On one helix of our target sits an aspartate, and the starting nanobody meets it with a salt bridge, hydrogen bonds and close packing. The target is a DNA-binding transcriptional regulator of the XRE family, from Bacillales. Every structure and binding outcome here is a computational estimate, and none has been measured.

Here is the target: MSLGSTISKKRKSLKLSQEYVAEQLGVSRQAVSKWEKNQSEPSTLNLIKLADLFDSDIGELVSPSDNAEEQKDAKTQLDRGQKDIKM

And here is the starting nanobody, which we number sequentially: EVQLVESGGGLVQPGGSLRLSCAASGFNIRGYIISWVRQAPGKGLEWVSYILSFLDLINYADSVKGRFTISRDNSKNTLYLQMNSLRAEDTASYYCARGLSLDPEKRVWGQGTLVTVSS

The predicted pose of the binder on its target:
Amino acid sequence: MSLGSTISKKRKSLKLSQEYVAEQLGVSRQAVSKWEKNQSEPSTLNLIKLADLFDSDIGELVSPSDNAEEQKDAKTQLDRGQKDIKM
Amino acid sequence: EVQLVESGGGLVQPGGSLRLSCAASGFNIRGYIISWVRQAPGKGLEWVSYILSFLDLINYADSVKGRFTISRDNSKNTLYLQMNSLRAEDTASYYCARGLSLDPEKRVWGQGTLVTVSS
């Protein structure tokens, strides 16, 4: 099963719209649509956000990125978001 | 059944140490973000640390950096939080949770383990 098909299937099983997923990740709905159609791939940060949003094992979605700089950028963005969370 | 169970809390003097455990069952912790979160008496939830083992991503809140360390034992599907140089303000119930959300209705949480730092 392709990455895009896996994203689409999981989103639909959770009854989430593409617009909602886009809003939660801070991307356009068109980006989500392209991912689901396998016309583009999410960045490492967006894969982490997708897995967290879907409450899913990230290893079941994709192989890890080999791009250390992209992983560093993803970590920085994730840490900033965590510091801003209020209960 | 998906379950998280915290243990290792107790009473400790300032400057002391404790190691908390978070034992997971029903899923493999390697592929999920697992967070340590704490709640001081009369306060809201505060994020402490997270790990996503699949990508070797680990981070800590500024208030605990240099004192707390996350680790894992793959054979036991268990995370640990080593807490050193404990302070009175570290007194809280400590929870591990699957995911980054602090909404208890949306995530798998343990029942917590109490850490009291007091003379």

That aspartate is the target's Asp52, held by Arg107 and Leu100 of the binder's CDR3, while the binder's Arg98 pairs with the target's Asp55. CDR1 lies along the target's loop from Ser56 to Ile58, and CDR2 covers the target's Ile48, Ile58 and the helix carrying Lys75 to Asp79. We build each variant on the running best and compare the two.

We begin with Phe54Leu in CDR2 and Arg107Gln in CDR3, which together rank far worse. The model no longer settles on a binding pose. Phe54 rests against the target's Ile58 and Gly59, and leucine offers less surface, while glutamine lacks the charge to pair with the target's Asp52. Either loss could be responsible.

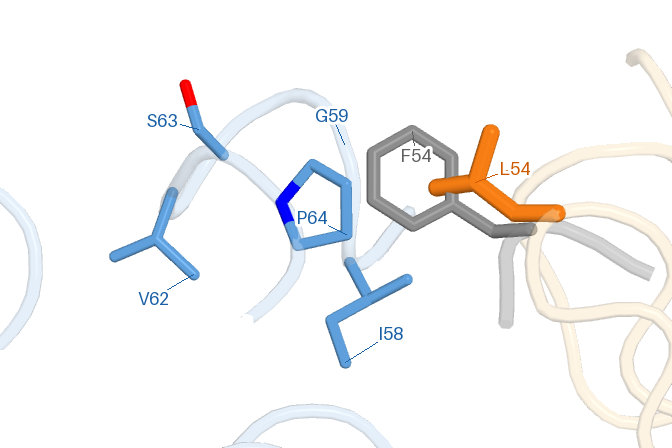
Phe54Leu is overlaid on the earlier pose by the target's Ile58 and Gly59, with the old side chain gray, the new one orange and target residues blue. Here and below, any dashes link polar atoms that lie close in one sampled model; only those that persist from model to model count as bonds in the text.

Next come Leu55Tyr in CDR2 and Ser101Lys in CDR3, and the pair is predicted to be strongly beneficial. Leu55 touches only the target's Ile48. Tyrosine extends that contact to Thr44, Ile58, Asp66 and Gln71 and hydrogen-bonds to Asp66, as suits a ring with a polar tip. Where serine has no lasting contact, Lys101 hydrogen-bonds to the target's Gln24 and, through its backbone, to Asp52. We cannot divide the credit, and both changes enter the running best.

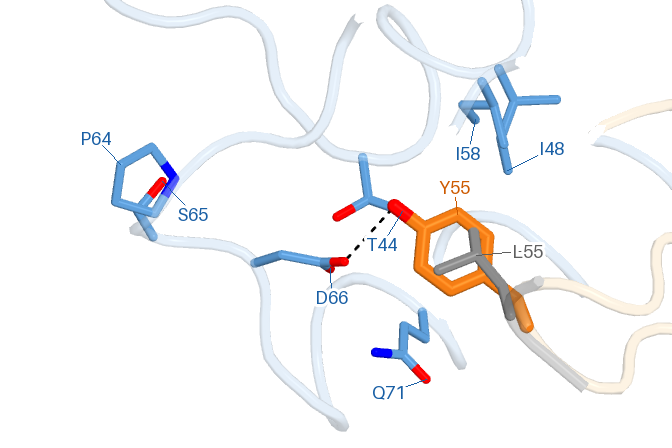
Leu55Tyr is shown with the target's Thr44, Ile48, Ile58, Asp66 and Gln71.

Gly31Ala, in CDR1, is predicted to be very harmful. Gly31 makes a backbone-to-backbone hydrogen bond with the target's Ile58, and with alanine there is no reliable pose. Such a close approach probably needs glycine's small size or its backbone freedom.

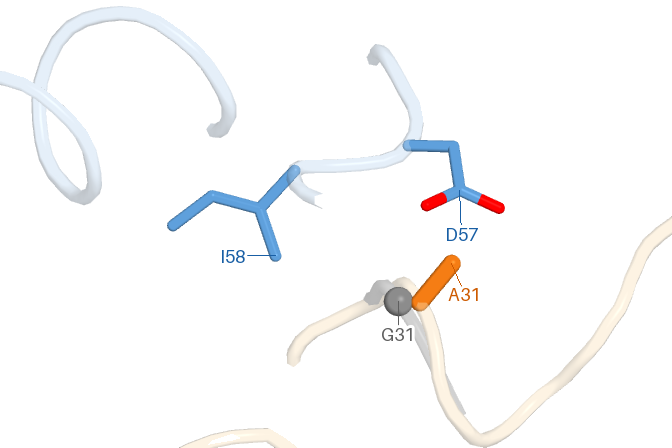
Gly31Ala is overlaid on the earlier pose beside the target's Asp57 and Ile58.

Combine Gly31Ala with Leu57Phe in CDR2, and the variant ranks far worse, with no dependable pose. Leu57 leans on the target's Lys75, but the alanine alone is enough for this result, so we learn little about the phenylalanine.

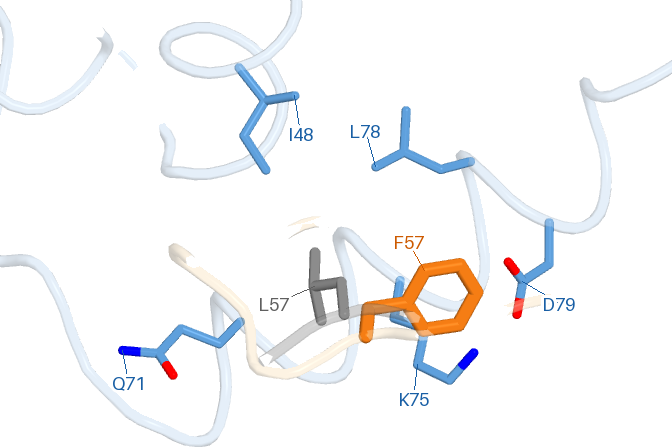
Leu57Phe is overlaid on the earlier pose near the target's Ile48, Gln71 and Lys75.

Tyr32Asn in CDR1 with Asn59Val in CDR2 is predicted to be severely deleterious. Tyr32 lies across the target's Ser56 and Asp57 and hydrogen-bonds to the Asp57 backbone, while Asn59 hydrogen-bonds to the target's Asp79. The changes remove a ring and a polar side chain at once, and the binder's placement becomes uncertain.

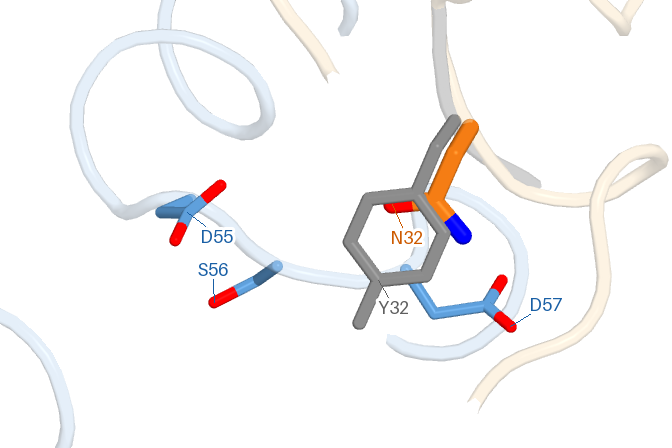
Tyr32Asn is overlaid on the earlier pose by the target's Asp55, Ser56 and Asp57.

Tyr32His on its own ranks far worse. Histidine still touches the target's Ser56 and Asp57, but the hydrogen bond goes and the pose shifts. The binder's Val37 and Trp47 leave the target's Ile85, and Lys101 loses its bond to Asp52. A smaller, more polar ring seems to seat the binder less well.

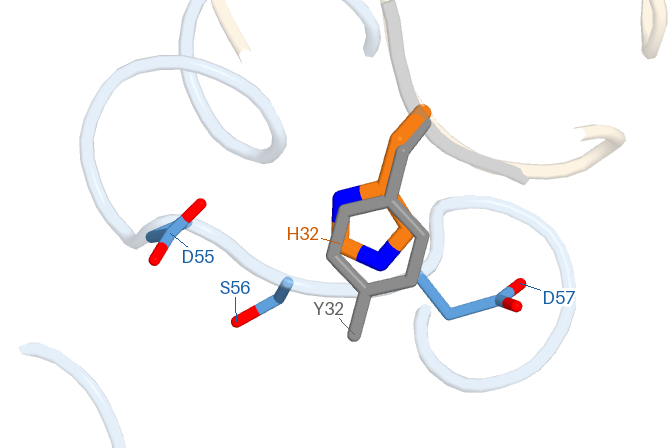
Tyr32His is shown against the target's Asp55, Ser56 and Asp57.

Now take Tyr55Lys with Arg107His, for which the prediction is strongly harmful. No convincing pose emerges. Lysine might pair with the target's Asp66, but it lacks tyrosine's broad face. Histidine, short and mostly uncharged, is a poor substitute for an arginine that by now bridges the target's Asp52 and Asp55.

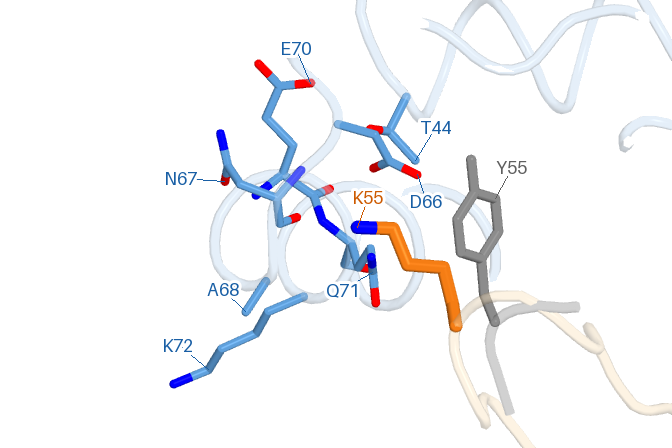
Tyr55Lys is overlaid on the earlier pose near the target's Thr44, Asp66 and Gln71.

Arg107Lys ranks worse. Lysine keeps the charge, yet it only grazes the target's Asp52, and both salt bridges disappear, as does the backbone bond from the binder's Lys101. So charge alone appears insufficient, and the site probably wants the reach and the several hydrogen-bond donors of arginine's guanidinium group.

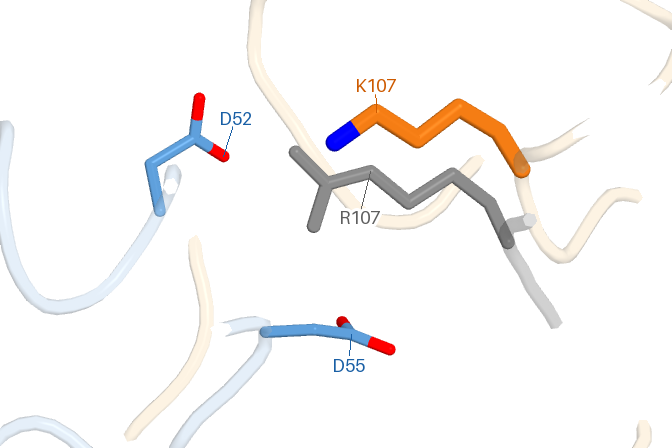
Arg107Lys is shown with the target's Asp52 and Asp55.

Leu57Tyr is predicted to be highly deleterious. Locally, tyrosine keeps leucine's contact with the target's Lys75, adds Ile48 and hydrogen-bonds to the Gln71 backbone. Elsewhere, though, the binder's Arg107 loses Asp55, Lys101 loses Asp52 and Val37 loses Ile85. Accommodating the tyrosine may pull the rest of the interface out of register.

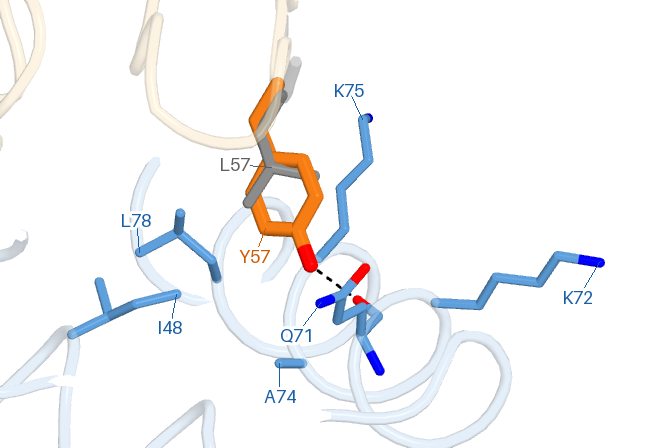
Leu57Tyr is shown among the target's Ile48, Gln71, Ala74 and Lys75.

The trio of Tyr32Arg, Ile58Gln in CDR2 and Arg107Gly ranks worse. Arg32 forms a salt bridge with the target's Asp55 but gives up Asp57. The binder's position 58 loses its backbone bond to the target's Lys75, and Gly107 holds neither aspartate. The new salt bridge may compensate in part, though we cannot separate the effects.

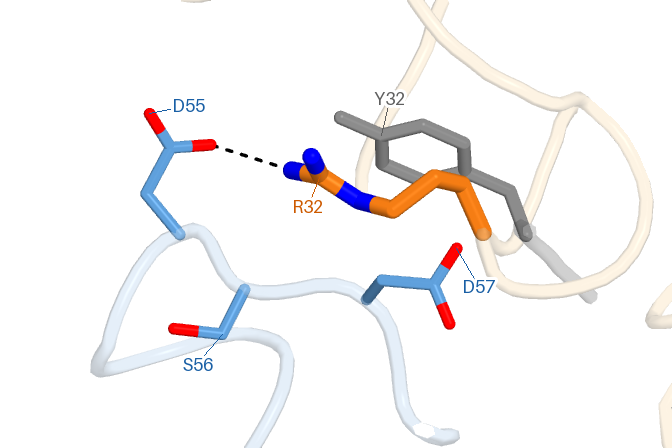
Tyr32Arg is shown beside the target's Asp55, Ser56 and Asp57.

With Tyr32Leu alone, the design ranks far worse and has no well-defined pose. Hydrophobicity is apparently not enough here, and a branched side chain may fail to lie along the target's Ser56 and Asp57 as a flat ring does.

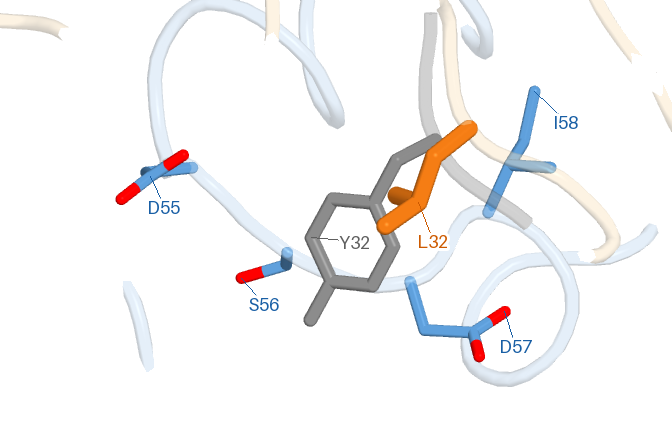
Tyr32Leu is overlaid on the earlier pose along the target's Asp55 to Ile58.

Gly31Ala, Ile33Tyr in CDR1 and Asn59Leu are together predicted to be very harmful. The model cannot place this variant with confidence. Ile33 only brushes the target's Ile48, and leucine cannot replace Asn59's hydrogen bond to the target's Asp79, but the alanine could account for the whole result.

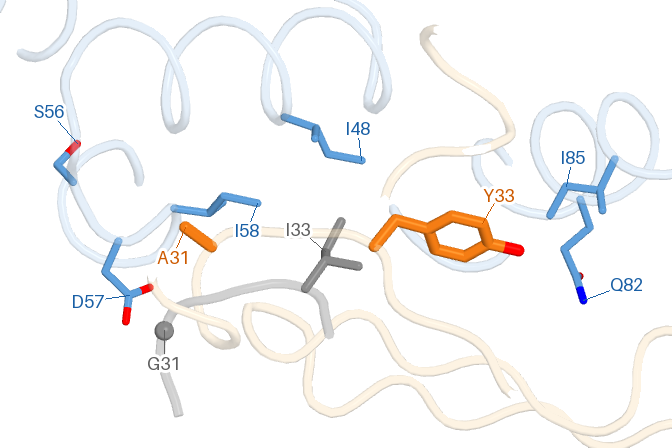
Ile33Tyr and Gly31Ala are shown near the target's Ile48, Asp57 and Ile58.

Pro104Arg, in CDR3, is predicted to be helpful, and it joins the running best. Proline and arginine alike just skim the target's Lys86. The binder's Leu52 gains contact with the target's Ile58, while the binder's Trp47 and Ile58 each lose an interaction. These contacts do not explain the gain, though removing proline may let the loop relax.

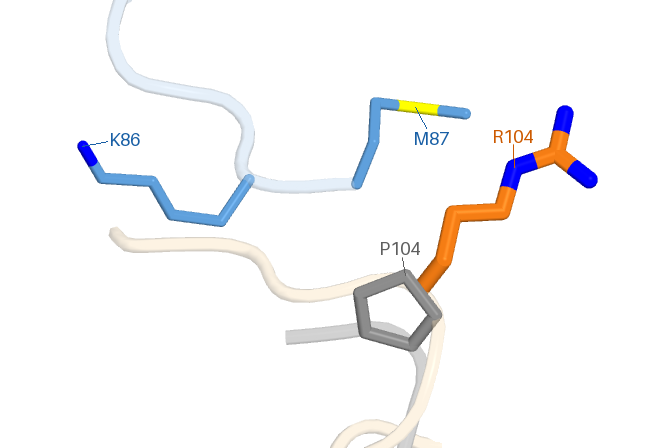
Pro104Arg is shown next to the target's Lys86 and Met87.

Tyr32Phe is predicted to be neutral, and we keep the tyrosine. Phenylalanine cannot hydrogen-bond to the target's Asp57 backbone, but it still covers Ser56 and Asp57 and touches Asp55 too. Set beside histidine and leucine, this suggests that the six-membered ring matters and the hydroxyl is dispensable.

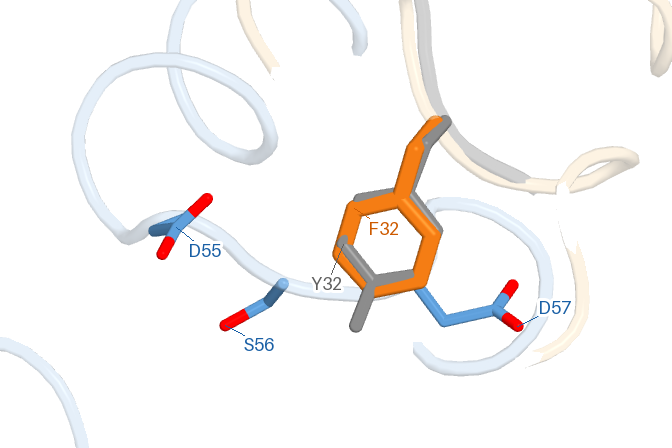
Tyr32Phe is shown against the target's Asp55, Ser56 and Asp57.

Leu52Phe in CDR2, paired with Arg107Asn, ranks far worse. Phenylalanine meets the target's Ile48 and Ile58 just as leucine does, whereas asparagine lets go of the target's Asp52 and Asp55. The binder's Arg104 picks up a bond to the Asp52 backbone, but the lost salt bridges are the likelier influence, with crowding by the ring also possible.

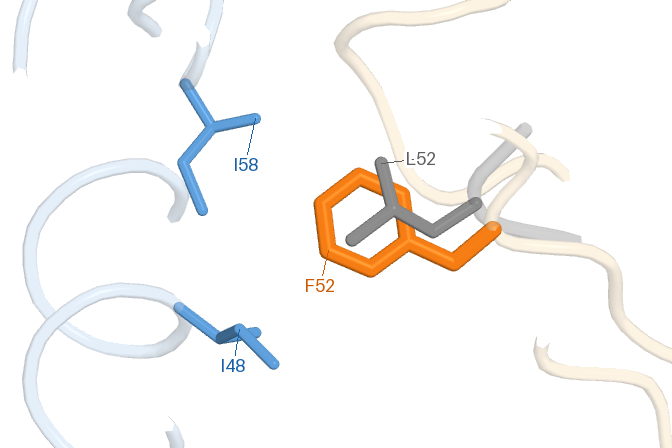
Leu52Phe is shown with the target's Ile48 and Ile58.

Arg30Tyr in CDR1, Leu57Phe and Glu105Arg in CDR3 are jointly predicted to be beneficial, and all three pass into the running best. Position 30 makes no persistent contact either way. Phe57 spreads beyond the target's Lys75 to Ile48, Gln71 and Ala74, and Arg105, unlike the glutamate, hydrogen-bonds to the backbone of the target's Met87. Since Tyr57 fared badly, that patch may prefer a ring without a hydroxyl, but the accompanying changes leave this uncertain.

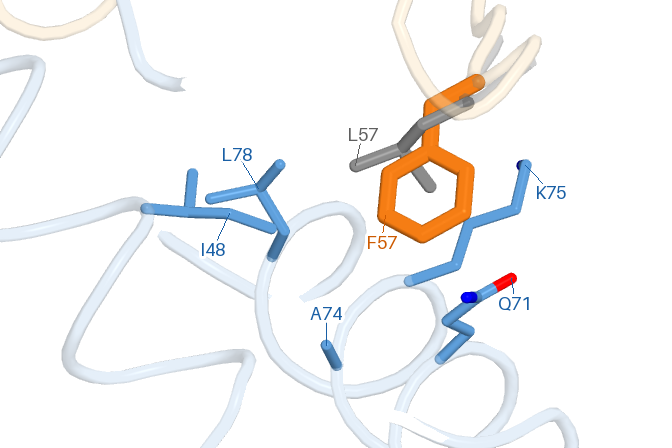
Leu57Phe is shown among the target's Ile48, Gln71, Ala74 and Lys75.

Tyr55Leu, Phe57Leu and Lys101Ser, each restoring a starting residue, together rank worse. The pose shifts: Leu55 keeps the target's Ile48 but loses Thr44, Asp66 and Gln71, and Leu57 ends up against the target's Lys83 and Asp84. Ser101 drops the backbone bond to Asp52. The two rings plausibly help hold CDR2 in place, although the lysine may contribute too.

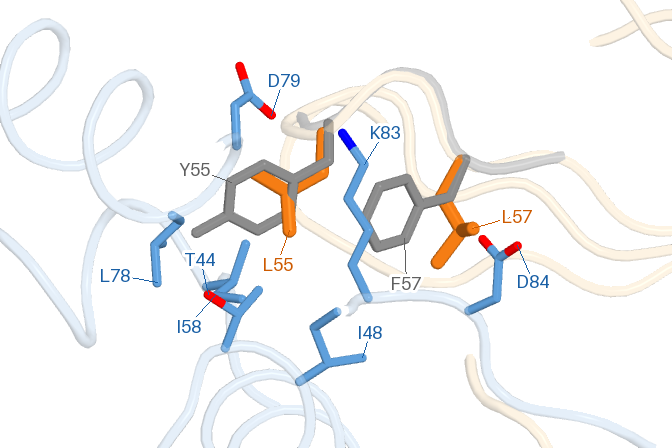
Tyr55Leu and Phe57Leu are shown near the target's Ile48, Leu78, Lys83 and Asp84, with the old binder overlaid on the new pose.

The overall best therefore carries Arg30Tyr, Leu55Tyr, Leu57Phe, Ser101Lys, Pro104Arg and Glu105Arg. It ranks far better than the start, and its predicted interface is confident.

Its sequence is: EVQLVESGGGLVQPGGSLRLSCAASGFNIYGYIISWVRQAPGKGLEWVSYILSFYDFINYADSVKGRFTISRDNSKNTLYLQMNSLRAEDTASYYCARGLKLDRRKRVWGQGTLVTVSS

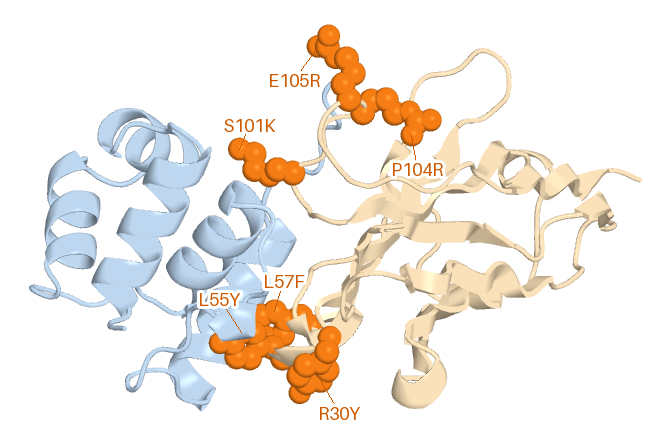
The whole complex shows the target in pale blue and the binder in pale orange, with side chains that differ from the start as orange spheres.

So what does this target want? At its Asp52 and Asp55, the predictions favor arginine at binder position 107, with Arg98 alongside and the backbones of residues 100 and 101 bonding to Asp52. Along the target's Ser56 to Ile58, they favor glycine at 31 and tyrosine or phenylalanine at 32. Over the target's Ile48 and its neighbors, the best-ranked design uses aromatic CDR2 residues: Phe54, Tyr55 reaching Asp66, and Phe57 against Lys75, with Tyr50 and Asn59 at Asp79. It also holds the target's tail, Lys83 to Met87, with hydrophobic framework residues and backbone bonds from a CDR3 bearing arginines at 104 and 105.

The predictions argue against alanine at 31, histidine or leucine at 32, tyrosine at 57 and replacing Arg107, even with lysine. They also warn against gaining a local contact at the cost of those that anchor the rest of the binder.